# Changing an antibody Fv against a di-iron repair protein

The target, an iron-sulfur cluster repair di-iron protein from Planctomycetia (possibly one domain of it): MEPDLETSVVDWAIDFPQTVRVFEELQIEYCCGGKSLEYACQQRGLDPSDVLEQLRRSIRAESGDQC

The starting antibody Fv: VH: QVQLKQSGAELVRPGASVKLSCKASGYSITNDNMNWLKKRPGQGLEWIARIELKNDKVYYNENFKDKATLTAEKSSSNVYMQLSSLTSEDSAVYFCARQLQMSDEYYYLAITVWGTGTTVTVSS VL: DIVMTQSQKFMSTSGGDRVSITCKTSQNVGDNVAWFQQKPGQSPKLLIYSASHRKTGVSDRFTGSGSGTEFIFTISYAQSEDLADYFCHQFKSDPLTFGAGTKLELK

Predicted complex (target, then binder):
Amino acid sequence: MEPDLETSVVDWAIDFPQTVRVFEELQIEYCCGGKSLEYACQQRGLDPSDVLEQLRRSIRAESGDQC
Amino acid sequence: QVQLKQSGAELVRPGASVKLSCKASGYSITNDNMNWLKKRPGQGLEWIARIELKNDKVYYNENFKDKATLTAEKSSSNVYMQLSSLTSEDSAVYFCARQLQMSDEYYYLAITVWGTGTTVTVSS
Amino acid sequence: DIVMTQSQKFMSTSGGDRVSITCKTSQNVGDNVAWFQQKPGQSPKLLIYSASHRKTGVSDRFTGSGSGTEFIFTISYAQSEDLADYFCHQFKSDPLTFGAGTKLELK
């Protein structure tokens, strides 16, 4: 199952610890409730597609040699 | 994919000390809160302490402040708990466990990912 | 300390039935409750956080509800792989505390 805009911010942070830094930089709360990534982006006035790509880059960068 | 691998079982004598390890794989632990918990048969889990790896602050359950000491080696993604002055009451399974926290908030999320557990047996 | 009480230590199932486990807290914890499943020889697995939010990958047969001081965990159609220990956990304040657990057994 691949995470997307409907995946909760909390689930992103649990399954992909690399994303925590991105959420902190963007001031997206990842500690509370079941808010989707899309909803959280909209509440912060952020473009959800841009944030999604940024999260995916953070995962690729840190997991390059991981098997 | 996130895994917390704990050191193997320990059989120790009363009065001794033991140092338990917890290694994270699949990610860097520099932004984690790592907790240690105690499980005895027939009893619920007891929270021992938490280390906030961003700032190296440690928070202890009052009942364990003279028993447990938490340290970390961030470069190797290891967290340690030393238990001192062991007695039969310290015989238990000990877990490390990950917890999310906003870096500028005191809001904690639940314990999320648990380690494999380490059994400590204190001989009579 | 916030005391987490699971009044049922054991529950039995014949399979296919609905199982509900209650967790009561000694203080108001809002929605700061999670539920875990632990099978023998395994580490606990997070099923539900924030009282009612199911973790990604967890079967929709598992639900959580409640707020404040009373929380309910339900398995809507119990199966043999659900035989495990289930416990609640509060993360409102330190010390973090846990229910003593409810073991779901085959009848």
């Amino acid at each position: 199952m691949e995470p997307d805009l409907e995946t909760s911010v909390v689930d992103w942070a649990i399954d992909f610890p690399q994303t925590v830094r991105v959420f902190e930089e963007l001031q997206i709360e990842y500690c509370c409730g079941g808010k989707s990534l899309e909803y959280a982006c909209q509440q912060r006035g952020l473009d959800p597609s841009d944030v999604l790509e940024q999260l995916r880059r953070s995962i690729r960068a840190e997991s390059g040699d991981q098997c | 994919q996130v895994q917390l691998k704990q050191s193997g079982a320990e059989l120790v004598r009363p009065g001794a000390s033991v140092k338990l390890s917890c290694k994270a794989s699949g990610y860097s632990i520099t932004n984690d809160n790592m907790n240690w918990l105690k499980k005895r048969p027939g009893q619920g889990l007891e929270w021992i302490a938490r280390i906030e790896l961003k700032n190296d602050k440690v928070y202890y359950n009052e009942n364990f402040k003279d028993k447990a000491t938490l340290t970390a080696e961030k470069s190797s993604s290891n967290v340690y708990m030393q238990l001192s002055s062991l007695t039969s009451e310290d015989s238990a399974v000990y877990f490390c466990a990950r917890q999310l926290q906003m870096s500028d908030e005191y809001y904690y999320l639940a314990i999320t990912v648990w380690g494999t557990g380490t059994t400590v047996t204190v001989s009579s | 300390d916030i005391v987490m009480t699971q009044s049922q230590k054991f529950m039995s199932t014949s399979g296919g039935d609905r199982v509900s486990i209650t967790c009561k807290t000694s203080q108001n914890v809002g929605d700061n409750v999670a539920w875990f499943q632990q099978k023998p020889g395994q580490s606990p697995k997070l099923l539900i956080y924030s009282a009612s939010h199911r973790k990604t990958g967890v079967s929709d047969r598992f639900t959580g509800s409640g707020s404040g001081t009373e929380f309910i965990f339900t398995i809507s159609y119990a199966q043999s792989e659900d035989l495990a220990d289930y416990f609640c956990h509060q993360f409102k304040s330190d010390p973090l505390t846990f229910g003593a657990g409810t073991k779901l057994e085959l009848k």

The site combines helical residues, including Val10, Asp11, Ala13, Ile14, Pro17 and Glu24, with loop residues such as Ser8, Glu29, Tyr30 and Cys31. Target residues carry no prefix, while H: and L: mark the heavy and light chains, each numbered sequentially. All structures and shifts in binding are computed, and no measurement confirms them. Each variant is compared with the parent sequence, the best design so far.

## 1. L:Y49F and L:S50R

Framework residue L:Tyr49 hydrogen-bonds to Ser8 and Asp11 and rests on Val10, while L:Ser50 grazes Gly33. What follows from removing the hydroxyl and adding arginine next door?

The pair is predicted to be strongly deleterious, and no reliable binding mode emerges. Phenylalanine cannot make those hydrogen bonds, and arginine may crowd the loop.

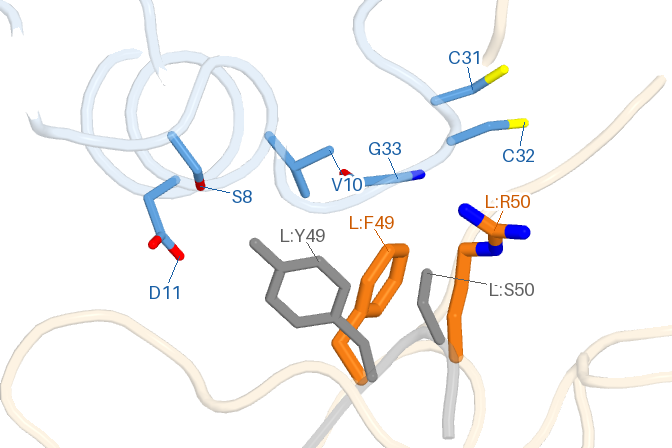
L:Y49F and L:S50R near Ser8, Asp11 and Gly33, with old side chains gray, new ones orange and target residues blue. Each close-up shows one of several predicted models, with close polar atoms joined by dashes; the text follows the consensus of the predictions, so the two can differ.

## 2. H:S103G, H:L109H, L:Y49F and L:S50L

H:Ser103 brushes Glu24 and Tyr30, and H:Leu109 lies against Val10 and Cys31. How do changes there combine with L:Phe49 and a leucine replacing L:Ser50?

They are predicted to be harmful, leaving the docking uncertain. The hydroxyl is again missing, and polar histidine may suit Val10 less than leucine does.

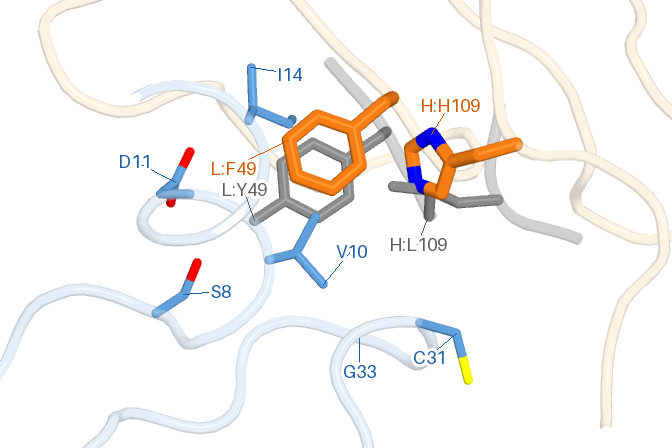
L:Y49F and H:L109H beside Ser8, Val10, Asp11 and Cys31.

## 3. H:T112A and L:T56K

H:Thr112 contacts Ile14, and L:Thr56 hydrogen-bonds to Asp11 through both backbone and side chain. What happens when one shrinks and the other lengthens?

The variant is predicted to be beneficial and becomes the parent sequence. H:Ala112 still meets Ile14. L:Lys56 gives up the side-chain bond, keeps the backbone one and reaches Met1. L:Lys55 gains a salt bridge to Asp11, though H:Leu109 leaves Val10. Better contact around Asp11 may explain the gain, but neither change is tested alone.

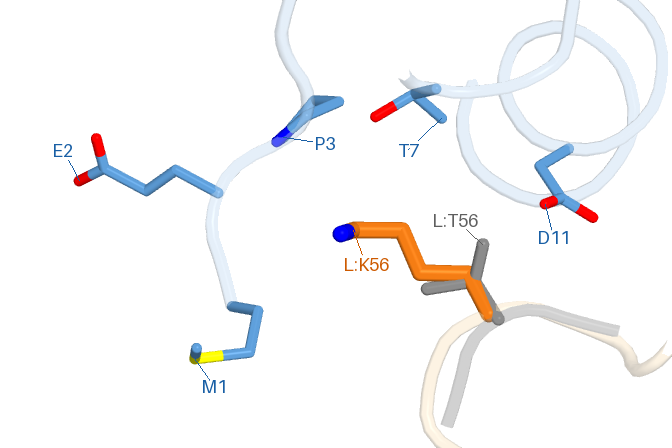
L:T56K with Met1, Thr7 and Asp11.

## 4. H:V58I, H:M102L, H:A110L and L:L96I

Of these residues, only H:Met102 steadily touches the target, at Cys31. Do these hydrophobic exchanges matter?

Together they are predicted to be helpful, and all are carried forward. H:Leu102 settles against Ala13 and Tyr30, while the others still make no lasting contact. Branched leucine may fit this nonpolar patch better, but contacts explain the gain only partly: some are lost, including the H:Arg98 bond to Ala13.

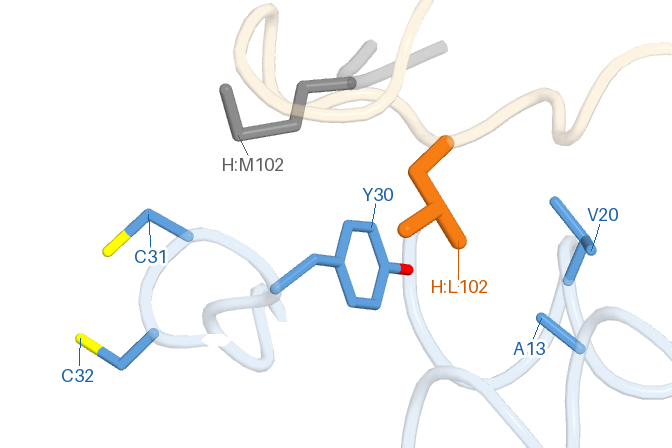
H:M102L among Ala13, Tyr30 and Cys31.

## 5. H:L100I, H:Q101Y, H:L102R and L:Y49E

H:Leu100 covers Val10, Ala13 and Ile14, H:Gln101 skims Val20, H:Leu102 meets Ala13 and Tyr30, and L:Tyr49 bonds to Ser8 and Asp11. How does this more charged set fare?

It is predicted to be severely harmful, with no dependable placement of the antibody. Arginine on a nonpolar patch and glutamate beside Asp11 are both plausible causes.

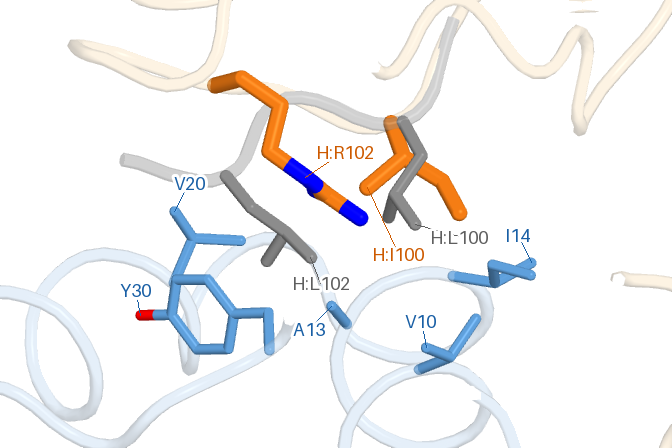
H:L102R and H:L100I, laid onto the parent's pose, near Ala13, Ile14 and Tyr30.

## 6. L:Y49W and L:S50K

L:Tyr49 sits against Val10 and Asp11, with L:Ser50 at the edge of Gly33. What do larger side chains do here?

A strongly deleterious effect is predicted, and the model cannot settle on a complex. Tryptophan stays aromatic but probably cannot reproduce the hydroxyl's bonds, and lysine may lack room.

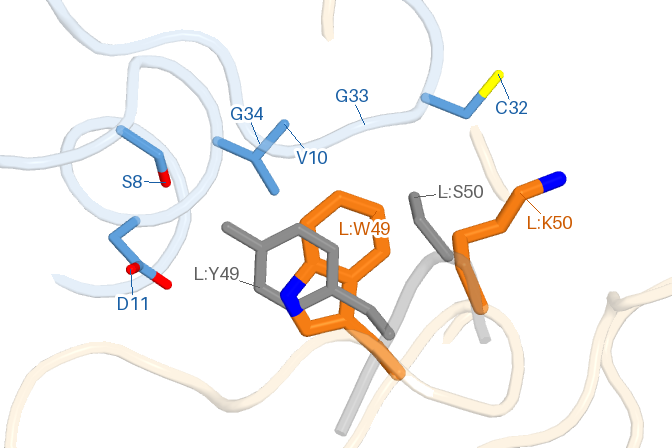
L:Y49W and L:S50K facing Ser8, Asp11 and Gly33.

## 7. H:V113I, L:Y49D and L:R54T

H:Val113 and L:Arg54 make only glancing contact, with Ile14 and Asp11 respectively. What if they change while aspartate replaces L:Tyr49, the partner of Ser8 and Asp11?

This combination is predicted to be very harmful and yields no trustworthy pose. Losing the ring, adding an acid and removing a positive charge probably all sit poorly with the surface around Asp11.

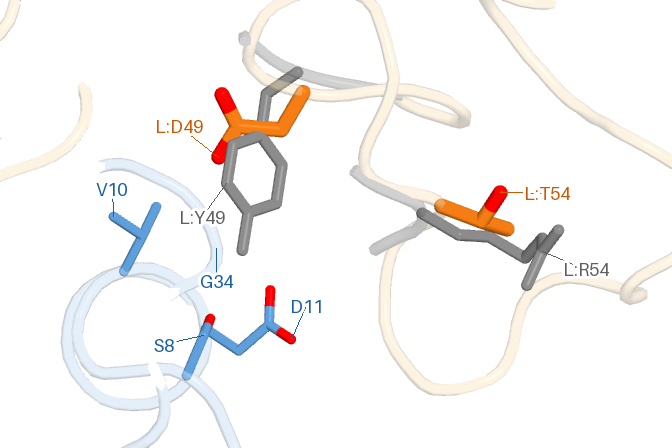
L:Y49D and L:R54T, overlaid on the parent's pose, near Ser8, Val10 and Asp11.

## 8. H:Y107N and L:K56L

H:Tyr107 lies on Val10, Tyr30 and Cys31. L:Lys56 touches Met1 and Thr7 and bonds to Asp11 through its backbone. How much do the ring and the charge count?

The pair is predicted to be neutral, so the parent sequence stays. H:Asn107 falls out of contact, but H:Tyr108 picks up Cys31 and H:Arg98 regains Ala13. L:Leu56 keeps Met1 and the backbone bond, suggesting that charge is not essential there.

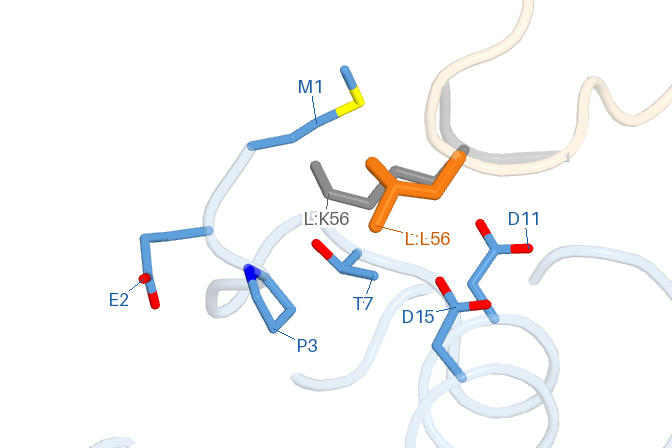
L:K56L beside Met1, Thr7 and Asp11.

## 9. H:Y27N, H:S103L and H:V113W

H:Tyr27 rests on Pro17, while H:Ser103 and H:Val113 only fringe the target. What results from removing bulk at the first and adding it at the others?

The changes are predicted to be deleterious. H:Leu103 meets Glu24, and H:Trp113 contacts Pro17 and bonds to the Ile14 backbone. However, H:Asn27 hardly reaches Pro17, and H:Ala112 loses Ile14. These losses may outweigh the additions.

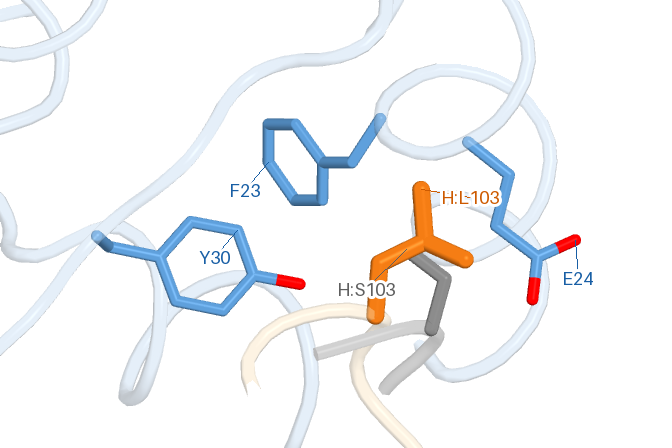
H:S103L near Phe23, Glu24 and Tyr30.

## 10. H:Y27F and H:D104E

H:Tyr27 contacts Pro17, and H:Asp104 lies against Tyr30 and bonds to the Cys31 backbone. What do these conservative changes do?

They are predicted to be harmless but bring no gain, and are not kept. H:Phe27 still covers Pro17, so the ring seems to matter more than the hydroxyl. H:Glu104 loses the loop contacts, perhaps offset by gains elsewhere, including a salt bridge from H:Lys54 to Glu24.

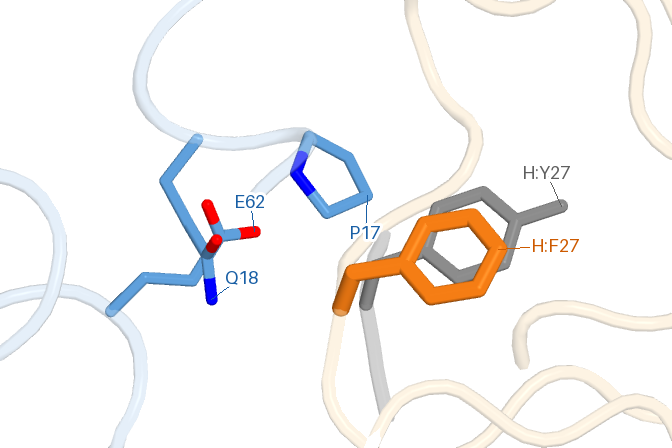
H:Y27F with Pro17, Gln18 and Glu62.

## 11. H:L100F and L:Y49W

H:Leu100 touches Val10, Ala13 and Ile14, and L:Tyr49 touches Val10 and Asp11. How does the helix respond to larger aromatics at both?

The result is predicted to be highly deleterious, with no convincing docked structure. L:Y49W recurs from variant 6, so H:Phe100 cannot be judged separately, though either may crowd the helix.

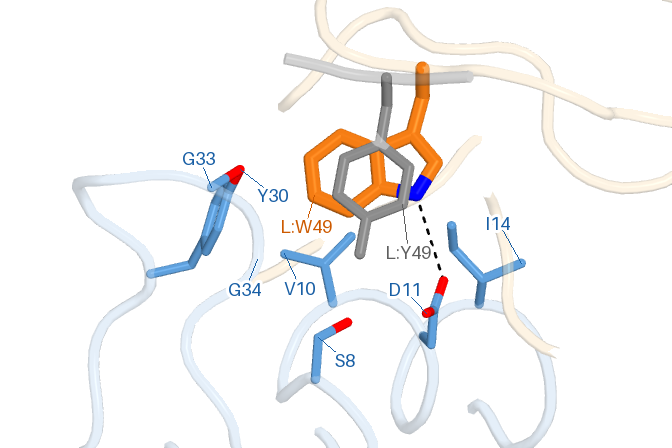
L:Y49W near Ser8, Val10 and Asp11.

## 12. H:D104N and L:Y49A

H:Asp104 holds the Cys31 backbone, and L:Tyr49 holds Ser8 and Asp11. What comes of neutralizing one and truncating the other?

A harmful effect is predicted. H:Asn104 switches to a hydrogen bond with Glu24. L:Ala49 loses touch with the target, and L:His53 takes over the bonds to Ser8 and Asp11. That substitution appears incomplete, perhaps because the ring's contact with Val10 is gone.

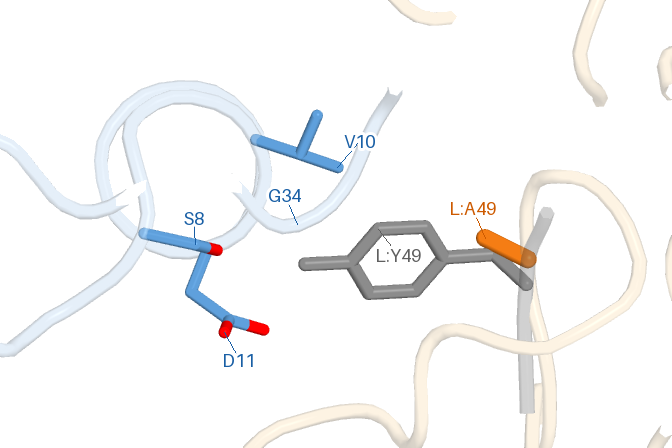
L:Y49A opposite Ser8, Val10 and Asp11.

## 13. H:Q99L, H:Y107N and H:Y108W

H:Tyr107 covers Val10, Tyr30 and Cys31, whereas H:Gln99 and H:Tyr108 have no steady partner. What does this rearrangement of CDR-H3 do?

It is predicted to be beneficial, and all three changes enter the parent sequence. The pose shifts, and H:Trp108 lies on Val10 and Tyr30, while H:Leu99 and H:Asn107 make no stable contact. H:Lys54 pairs with Glu24, H:Arg98 bonds to Ala13 and H:Leu102 reaches Cys31. The broad indole plausibly takes over the nonpolar patch, although its contribution is not isolated.

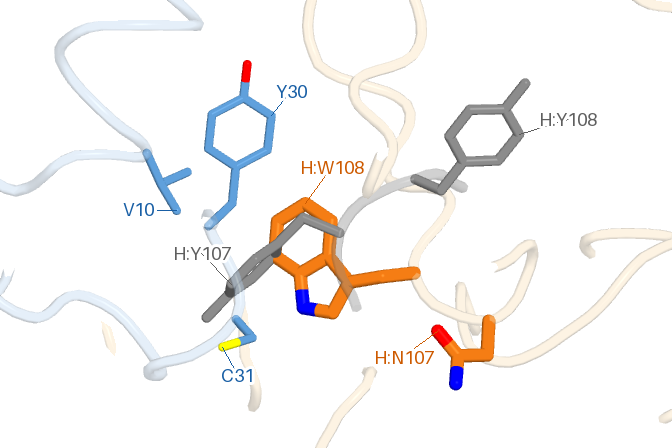
H:Y107N and H:Y108W near Val10, Tyr30 and Cys31, with the old binder laid onto the new pose.

## 14. H:K54E, H:I58V, H:L100P and L:K56T

H:Lys54 pairs with Glu24, H:Leu100 meets Ala13 and Ile14, L:Lys56 contacts Asp11, and H:Ile58 has no partner. What follows from a charge reversal, a proline and two reversions?

The set is predicted to be strongly harmful, and its position on the target is unresolved. H:Glu54 would be expected to repel Glu24, and proline may distort CDR-H3.

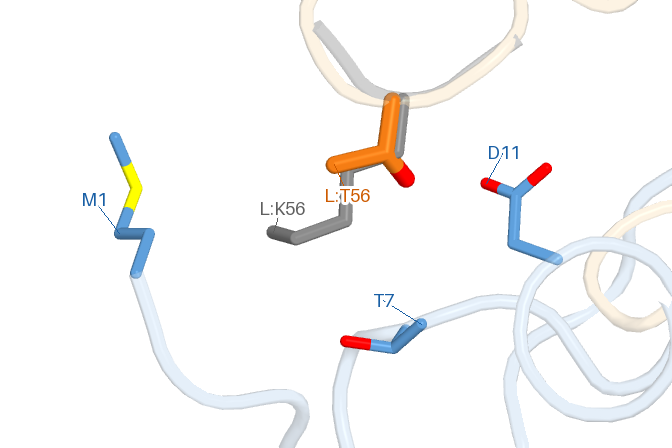
L:K56T, placed on the parent's pose, near Met1, Thr7 and Asp11.

## 15. H:L102W, H:S103W, H:L110P and L:Y49F

H:Leu102 lies along Glu29, Tyr30 and Cys31, H:Ser103 grazes Glu24, H:Leu110 grazes Val10, and L:Tyr49 bonds to Ser8 and Asp11. How does a variant with adjacent tryptophans compare?

It is predicted to be deleterious. In a shifted pose, the tryptophans spread over Val20 and Phe23 and bond to the Ile28 backbone, and H:Pro110 meets Ile14. L:Phe49 keeps Val10 but lacks the hydrogen bonds, and the H:Lys54 salt bridge and the H:Arg98 bond to Ala13 disappear. The added surface apparently fails to repay these losses.

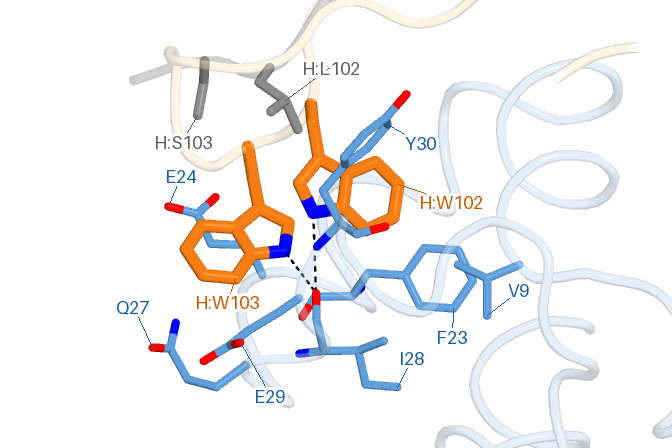
H:L102W and H:S103W near Phe23, Ile28 and Tyr30, with the old binder laid onto the new pose.

## 16. H:Y27V and H:L110V

H:Tyr27 sits on Pro17, and H:Leu110 only just reaches Val10. What does valine do at both?

The pair is predicted to be severely deleterious. H:Val27 merely skims Pro17 and Gln18, and H:Val110 loses contact. H:Trp108 leaves Val10, and H:Leu102 trades Glu29 and Cys31 for it. As in variant 9, Pro17 seems to need a ring, and H:Leu110 may help shape CDR-H3.

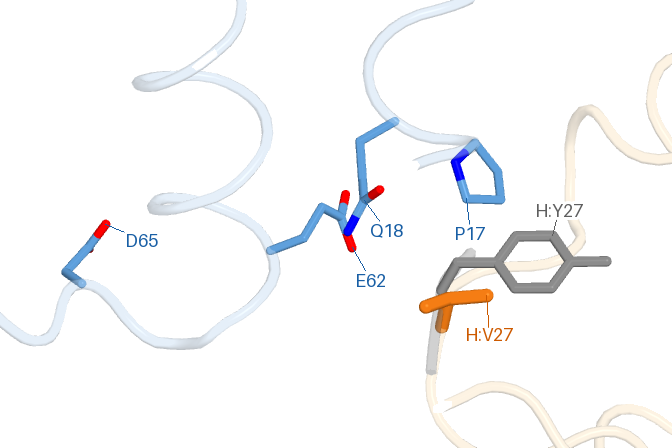
H:Y27V beside Pro17 and Gln18.

## 17. H:R98N and H:S103K

H:Arg98 bonds to the backbone of Ala13 and Ile14 and lies against Pro17, while H:Ser103 brushes Glu24. What if one loses a positive charge and the other gains one?

This is predicted to be harmful. H:Asn98 only grazes Pro17, probably being too short to reach the backbone carbonyls. H:Lys103 finds no steady partner, and both the H:Lys54 salt bridge and a backbone bond from H:Ser28 to Glu62 are lost.

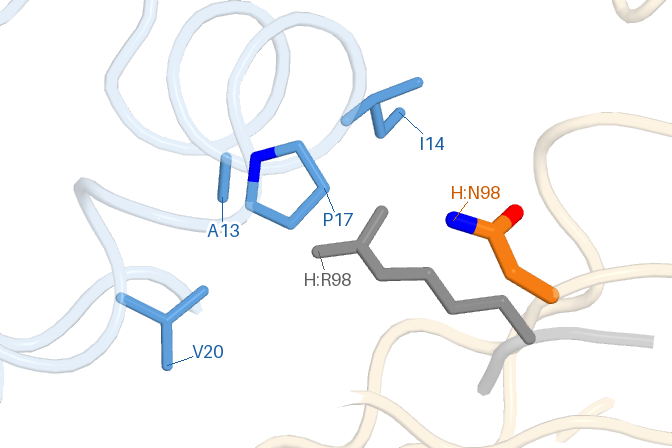
H:R98N near Ala13, Ile14 and Pro17.

## What the target wants

The best design overall is variant 13: VH: QVQLKQSGAELVRPGASVKLSCKASGYSITNDNMNWLKKRPGQGLEWIARIELKNDKIYYNENFKDKATLTAEKSSSNVYMQLSSLTSEDSAVYFCARLLQLSDEYNWLLIAVWGTGTTVTVSS VL: DIVMTQSQKFMSTSGGDRVSITCKTSQNVGDNVAWFQQKPGQSPKLLIYSASHRKKGVSDRFTGSGSGTEFIFTISYAQSEDLADYFCHQFKSDPITFGAGTKLELK

It carries H:V58I, H:Q99L, H:M102L, H:Y107N, H:Y108W, H:A110L, H:T112A, L:T56K and L:L96I. It is predicted to bind far better than the start, with moderate confidence in the modelled interface.

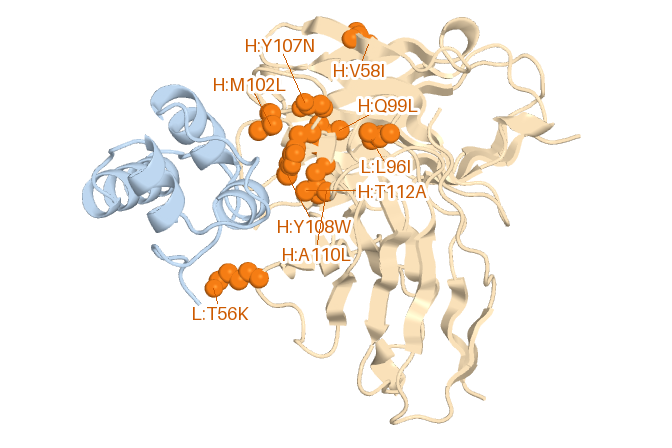
The final complex, with the target pale blue, the binder pale orange and side chains that differ from the start as orange spheres.

The predictions favor L:Tyr49, with its ring on Val10 and its hydroxyl toward Ser8 and Asp11. Every variant replacing it fares worse, though always with other changes present. Nearby, they favor a small L:Ser50, L:Lys55 paired with Asp15, and a backbone bond to Asp11 from position L:56, where lysine or leucine appears acceptable.

On the heavy chain, they favor an aromatic ring at H:27 over Pro17, the long reach of H:Arg98 to the helix backbone, and a positive H:Lys54 opposite Glu24. Nonpolar H:Leu100, H:Leu102, H:Trp108 and H:Ala112 suit the patch formed by Val10, Ala13, Ile14, Tyr30 and Cys31.

The predictions argue against acids facing Asp11 or Glu24, charge on that nonpolar patch, and bulky additions that gain surface at the cost of established contacts.